# Variants of a helical minibinder against a halobacterial TRAM domain

An exposed valine stood out at this site on the target, a TRAM domain-containing protein from Halobacteria. It sat beside a leucine on a helix, near a strand that ran into an asparagine-bearing loop. The binder was an 85-residue helical miniprotein. Every structure and binding outcome described here was computed, not measured.

Target sequence: MPSKPDSFDDLEPTETTTDDGGTDRIDLDPGQEVVGTITGLNLNAGYNGVVELDGRPMYLNNQLKNQIIAALVEGSTMGVRMSEDTETFENDDGEEQEYHPKEARFDR

Starting binder: SLSLKEEFRLTLRRLSRRYEGRGGRSPEAQRIYNDALNIYLNEAIRVLPESKGSTEEARERLRRAARRAREYFERKYEELERAQQ

A model of the two together, with the target as the first chain:
């Protein structure tokens, strides 16, 4: 029975599904969401690791890496949303910079 | 006895406490540590969703993966130290 994700807020677990046969890296733009089953993890790919969702790789940032490690006990479905809004941080030169934060949620 | 998830969590903490930082802060040492974690975490990714309780087979798979991770770290760390002498 196919399951279609409605939104990040209404995350449903993805059934165990087959190879997608494709390979494309998951690259989110602001406002986009992805939901999938964690099928692999490589902490040495990229700067902060790569997770596979339904066989598709997605680069992690430090926040997502820490969240995945903490959440593996709880479940294998992960949803990620990149915010439309920006936040700021102060870089090493004391200047404010903006970025679009990502948020991960996991099922139980 | 511990549930499979509790044993996984405890083992992961023990691996982290024993090995994190042991080879120093070099990128090579960090890579070795991460590869050791990759061994254990990827087996857990395969085993935990299918196991809701404490089946003996699943528990043995996790224990074997933990042993492989420890052996990998120890072997690669020794290789790293020799290459730096």
């Amino acid at each position: 029975m196919p399951s279609k994700p409605d939104s990040f807020d209404d995350l449903e677990p993805t059934e165990t599904t087959t190879d997608d046969g494709g390979t494309d890296r998951i690259d989110l733009d602001p406002g986009q969401e992805v939901v999938g089953t964690i099928t692999g993890l490589n902490l040495n790919a990229g700067y902060n690791g790569v997770v596979e969702l339904d066989g598709r790789p997605m680069y992690l940032n430090n926040q997502l890496k820490n969240q995945i490690i903490a959440a593996l006990v709880e479940g294998s479905t992960m949803g990620v949303r990149m915010s439309e809004d920006t936040e700021t941080f102060e870089n090493d030169d004391g200047e404010e910079q903006e970025y679009h934060p990502k948020e991960a949620r996991f099922d139980r | 006895s511990l549930s499979l998830k509790e044993e996984f969590r405890l083992t992961l903490r023990r691996l982290s406490r024993r090995y994190e930082g042991r080879g120093g802060r070099s990128p090579e040492a960090q890579r070795i540590y991460n590869d050791a974690l990759n061994i254990y975490l990827n087996e857990a990714i395969r085993v935990l969703p299918e196991s809701k309780g404490s089946t003996e087979e699943a528990r043995e798979r996790l224990r074997r993966a933990a042993r492989r991770a420890r052996e990998y770290f120890e072997r690669k760390y020794e290789e790293l130290e020799r290459a730096q002498q």

Binder helix 1 lay against that valine, V73, while helix 2 ran along target residues 38 to 44. Each mutant was made from, and compared with, the best design so far, called the reference.

## Helix 2 and positions away from the interface

The first mutant combined G to A at position 23 with N to D at position 38. Binder G23, in a loop, made no steady target contact. N38, on helix 2, lay against target N42 and L43, hydrogen-bonding to the former and to the backbone of the latter. This variant lost predicted affinity and was set aside. It had no reliable bound arrangement. Aspartate lacks asparagine's side-chain hydrogen-bond donor, a plausible cause, although the loop swap could also have contributed.

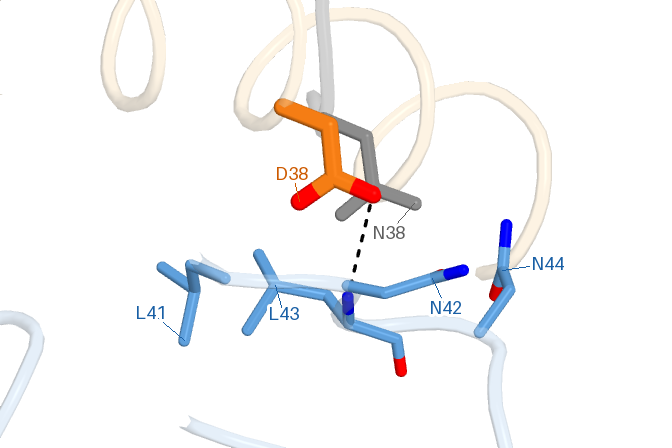
N to D at binder position 38, with the old side chain in gray, the new one in orange, and target L41, N42, L43 and N44 in blue. Only one of the repeated predictions is pictured each time, with dashes for its possible hydrogen bonds; the discussion ignores those that don't recur across predictions.

Next came A to L at position 44 and L to R at position 48, both on helix 2. A44 had no steady contact, and L48 only grazed target L72. The pair improved predicted binding, and this mutant became the reference. L44 rested on target L72, and R48 hydrogen-bonded to the backbone of target V73. Meanwhile, binder I45 lost contact with target L72, and binder P49 with target S76. Added hydrophobic burial, the new hydrogen bond, or both may have helped.

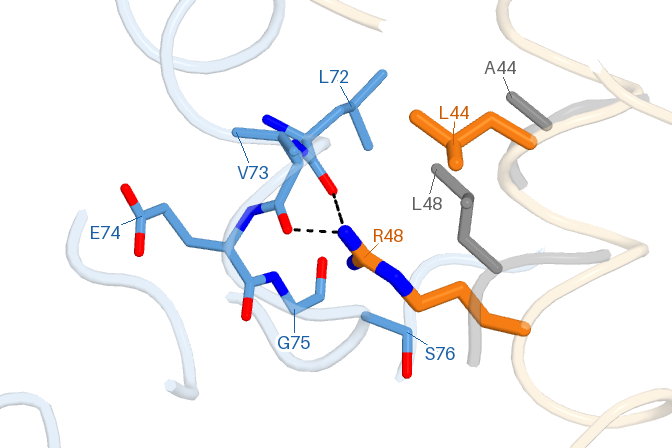
A to L at position 44 and L to R at position 48, beside target L72 through S76.

On helix 3, E to A at position 78 removed a glutamate with no steady target contact. Swapped into the reference, it did not appreciably alter modelled binding and was not kept. The alanine also stayed clear of the target, consistent with the neutral result, although binder I45 regained target L72.

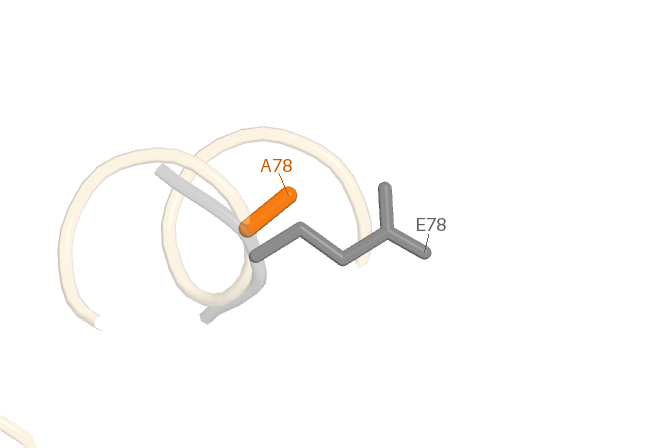
E to A at position 78, with no target residue near enough to draw.

S to A at position 51 changed a helix 2 residue that likewise had no steady partner on the target. My read of the prediction was a probable gain in affinity, and the mutant became the reference. A51 made no steady contact either, while target L72 gained binder I45 and lost binder F8. These contacts did not clearly explain the gain; alanine's strong helical preference may have steadied helix 2.

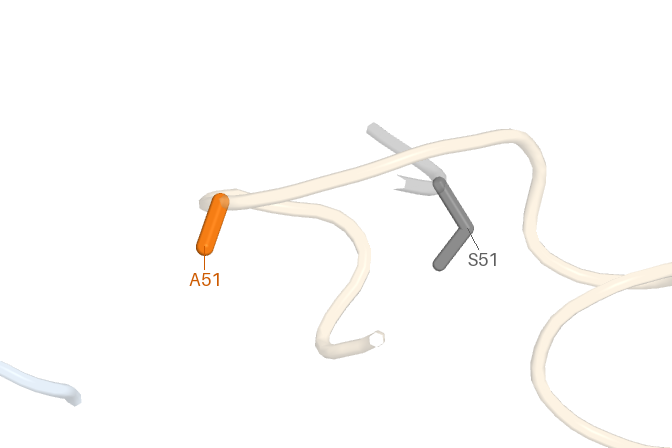
S to A at position 51, with the old binder overlaid on the new pose and no target residue near enough to draw.

## Hydrogen bonds along helix 2

N to M at position 38 replaced the amide that bonded to target N42 and the backbone of target L43. The variant lost a great deal of predicted affinity, and no dependable complex emerged. Methionine is longer and nonpolar, so it presumably could not replace those hydrogen bonds.

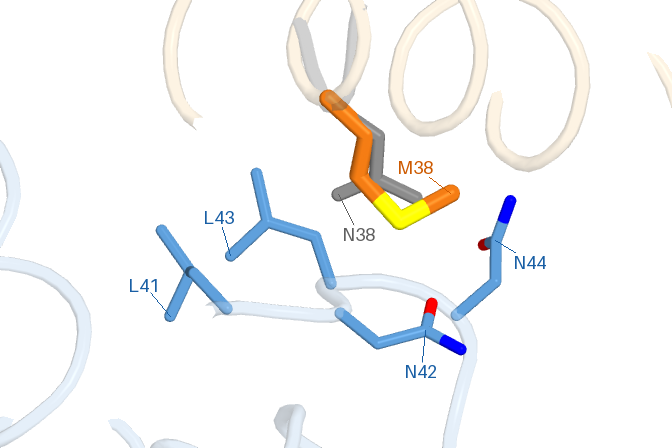
N to M at position 38, overlaid on the reference pose near target L41 through N44.

Another mutant paired R to Q at position 31 with R to W at position 48. R31 had touched target N44 and made a backbone hydrogen bond with it. R48 by now bonded to the backbone of target L72, V73 and G75 and leaned on S76. The swaps had little effect on computed binding, so the reference stood. Q31 preserved the contacts with target N44, and W48 lay across target V73 through S76. Broad aromatic packing may have offset the lost hydrogen bonds.

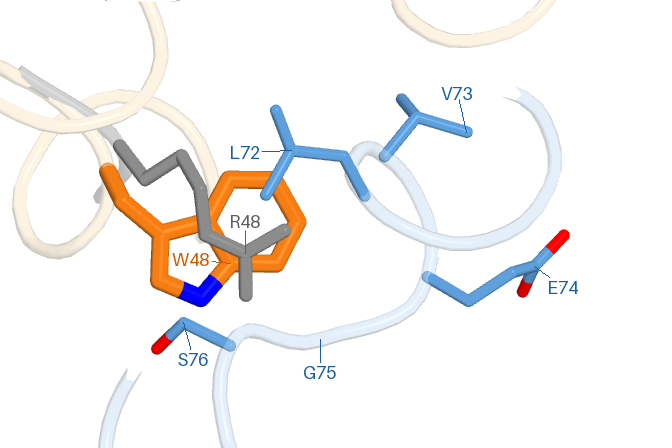
R to W at position 48, beside target L72 through S76.

N to F at position 42 replaced a binder asparagine that hydrogen-bonded to the backbone of target L41. Placed in the reference, the swap severely impaired predicted binding. The binder could no longer be placed with confidence, probably because a bulky ring offered that stretch of backbone no hydrogen-bonding partner.

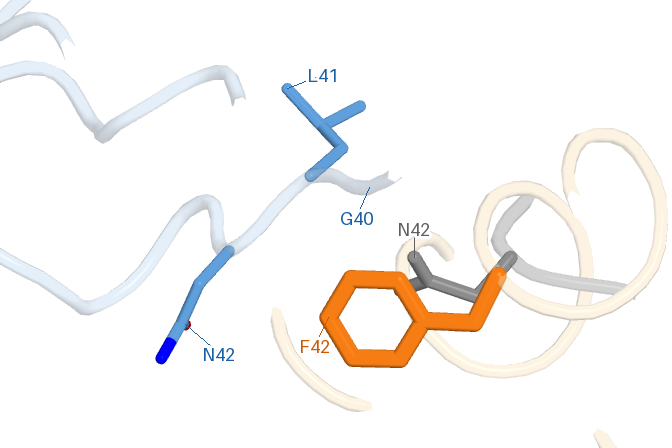
N to F at binder position 42, overlaid on the reference pose near target G40, L41 and N42.

## Contacts from both binder helices

F to I at position 8 was tested with I to K at position 45. F8, on helix 1, had rested on target V73, while I45 covered target I38, T39, G40 and L72. I read the prediction as a probable large loss in affinity. No trustworthy bound structure remained. Burying a charged lysine on that largely nonpolar patch seemed costly, but its effect could not be separated from the loss of the ring.

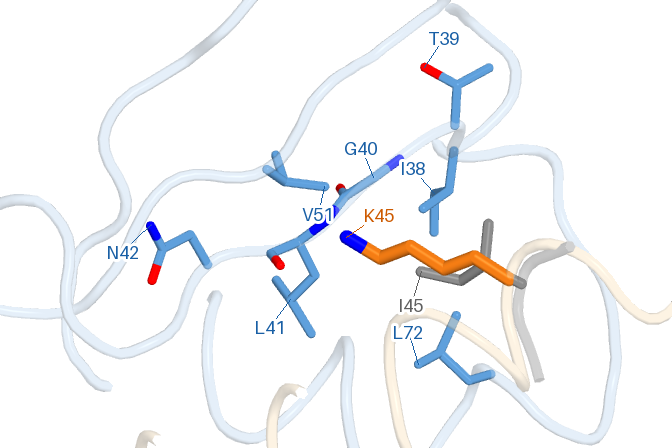
I to K at position 45, overlaid on the reference pose near target I38, T39, G40 and L72.

The next mutant carried K to V at position 5 and R to S at position 31. K5 had touched target V73 and formed a salt bridge with E74, and R31 had lain against target N44. This variant lost predicted affinity. V5 kept V73 but lacked the salt bridge, and S31 hydrogen-bonded to target N44 without packing against it. Binder F8 also lost target V73, and I45 lost target L72. The missing charge pair or the thinner packing could have been responsible.

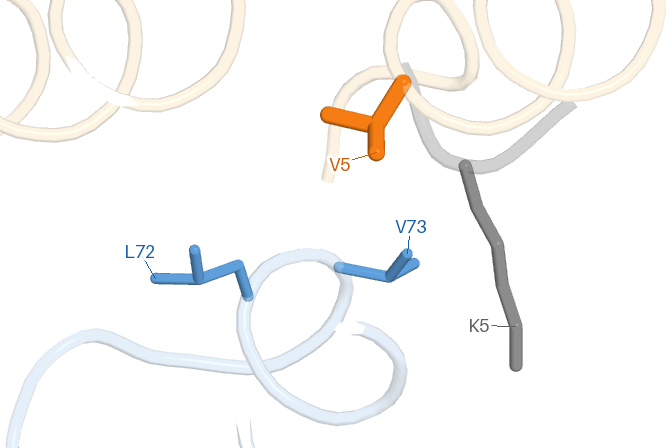
K to V at position 5, with the old binder overlaid on the new pose near target L72 and V73.

D to L at position 35 replaced a helix 2 carboxylate that hydrogen-bonded to target N44. The swap greatly weakened modelled binding and left the binder's placement uncertain. Leucine cannot accept a hydrogen bond, so the target amide likely lost an important partner.

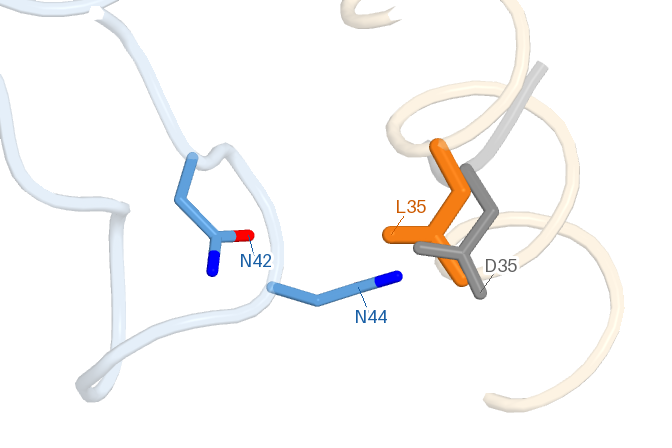
D to L at position 35, overlaid on the reference pose near target N42 and N44.

R to Q at position 48 shortened the side chain that reached target S76 and the backbone of L72, V73 and G75. Swapped into the reference, it left predicted binding about the same and was not carried forward. Q48 still bonded to the backbone of target L72 and V73. Together with the tryptophan mutant, this suggested that the position did not need a positive charge.

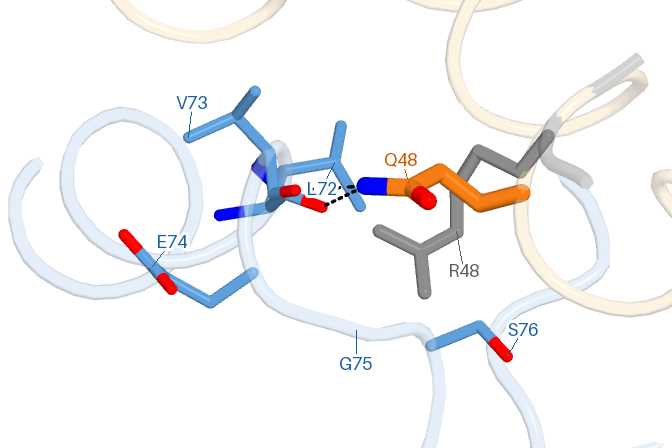
R to Q at position 48, beside target L72 through S76.

## Around target L72, V73 and the neighboring strand

L to I at position 41 was combined with I to K at position 45. Binder L41 had packed against target L41 and L72, and I45 against target I38 through G40 and L72. My reading was a probable steep fall in computed affinity. No convincing complex was obtained. Both mutants containing K45 fared badly, which cast suspicion on the lysine, though neither tested it alone.

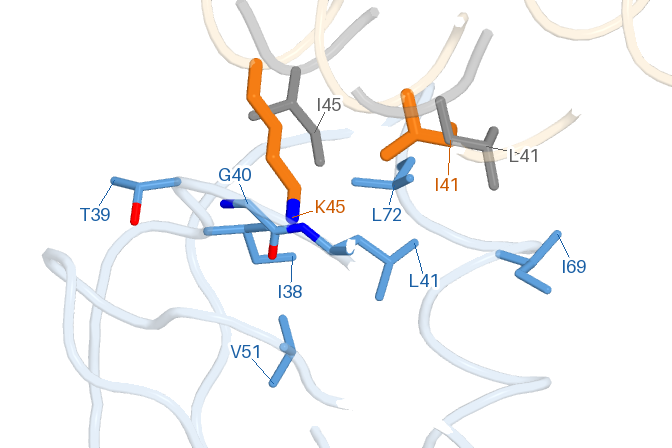
L to I at position 41 and I to K at position 45, overlaid on the reference pose near target I38 through L41 and L72.

L to A at position 41 trimmed the same binder leucine that bridged target L41 and L72. The variant lost much of its predicted affinity. Alanine scarcely reached either target leucine, and the salt bridge from binder K5 to target E74 disappeared. The small side chain probably left a gap in the middle of the interface.

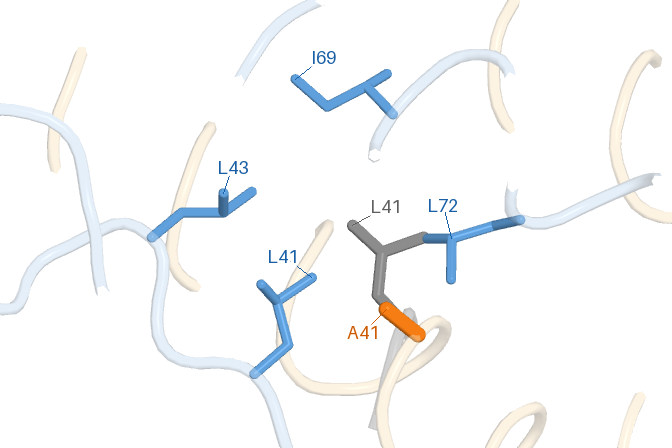
L to A at binder position 41, facing target L41, L43, I69 and L72.

N took the place of another binder leucine in the swap L to N at position 44, where the old side chain had rested on target L72. This sharply weakened predicted binding. The asparagine only brushed L72, although binder N42 picked up packing against target L41. A polar amide was presumably poor cover for a hydrophobic surface.

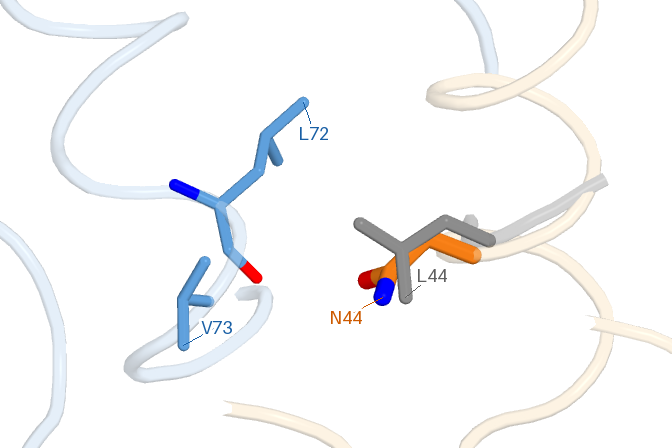
L to N at binder position 44, beside target L72 and V73.

On helix 1, L to F at position 4 replaced a leucine that just skimmed target V73. Introduced into the reference, the swap boosted predicted binding and was kept. F4 packed against V73, suggesting that the larger ring closed a gap leucine had left open.

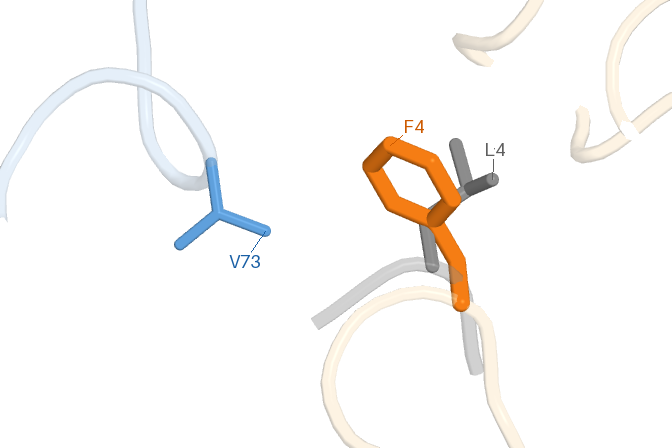
L to F at position 4, beside target V73.

N to L at position 38 was then paired with L to V at position 44. Binder N38 had bonded to target N42 and the L43 backbone, and L44 had covered target L72. I read this prediction as a probable major loss in affinity. The mutant had no well-defined bound position. Lost hydrogen bonding would fit the other mutants at position 38, but valine's shorter reach may have added to the loss.

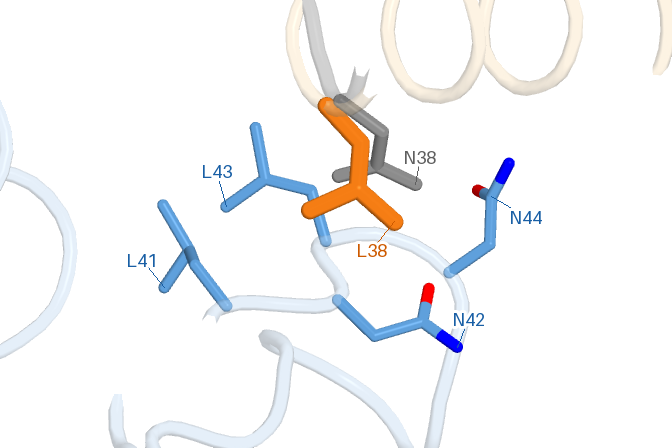
N to L at position 38, overlaid on the reference pose near target L41 through N44.

## The interface as a whole

The best design carried L to F at position 4, A to L at position 44, L to R at position 48 and S to A at position 51. Its predicted binding ranked far above the start, and its interface was modelled with confidence.

Final binder: SLSFKEEFRLTLRRLSRRYEGRGGRSPEAQRIYNDALNIYLNELIRVRPEAKGSTEEARERLRRAARRAREYFERKYEELERAQQ

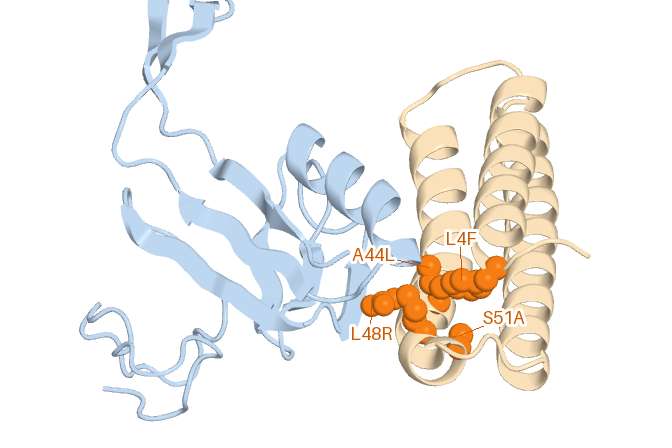
The whole final complex, with the target in pale blue, the binder in pale orange, and side chains that differ from the start as orange spheres.

The predictions favored a hydrophobic center on helix 2, with binder L41, L44 and I45 gathered around target L72 and the adjacent strand, and L37 on target L43. Helix 1 did best with F4 and F8 against target V73 and K5 paired with target E74.

Beside that center, they favored short polar side chains: binder D35 for target N44, N38 for target N42 and the L43 backbone, and binder N42 for the target L41 backbone. Binder N34 also bonded to target N44 but was never varied. Position 48 was tolerant, accepting arginine, glutamine or, in a double mutant, tryptophan. Off the interface, alanine was preferred to serine at position 51.

The predictions argued against hydrophobic replacements at binder positions 35, 38 and 42, a small side chain at 41 and a polar one at 44. Lysine at 45 also looked best avoided, though that inference rested on double mutants alone.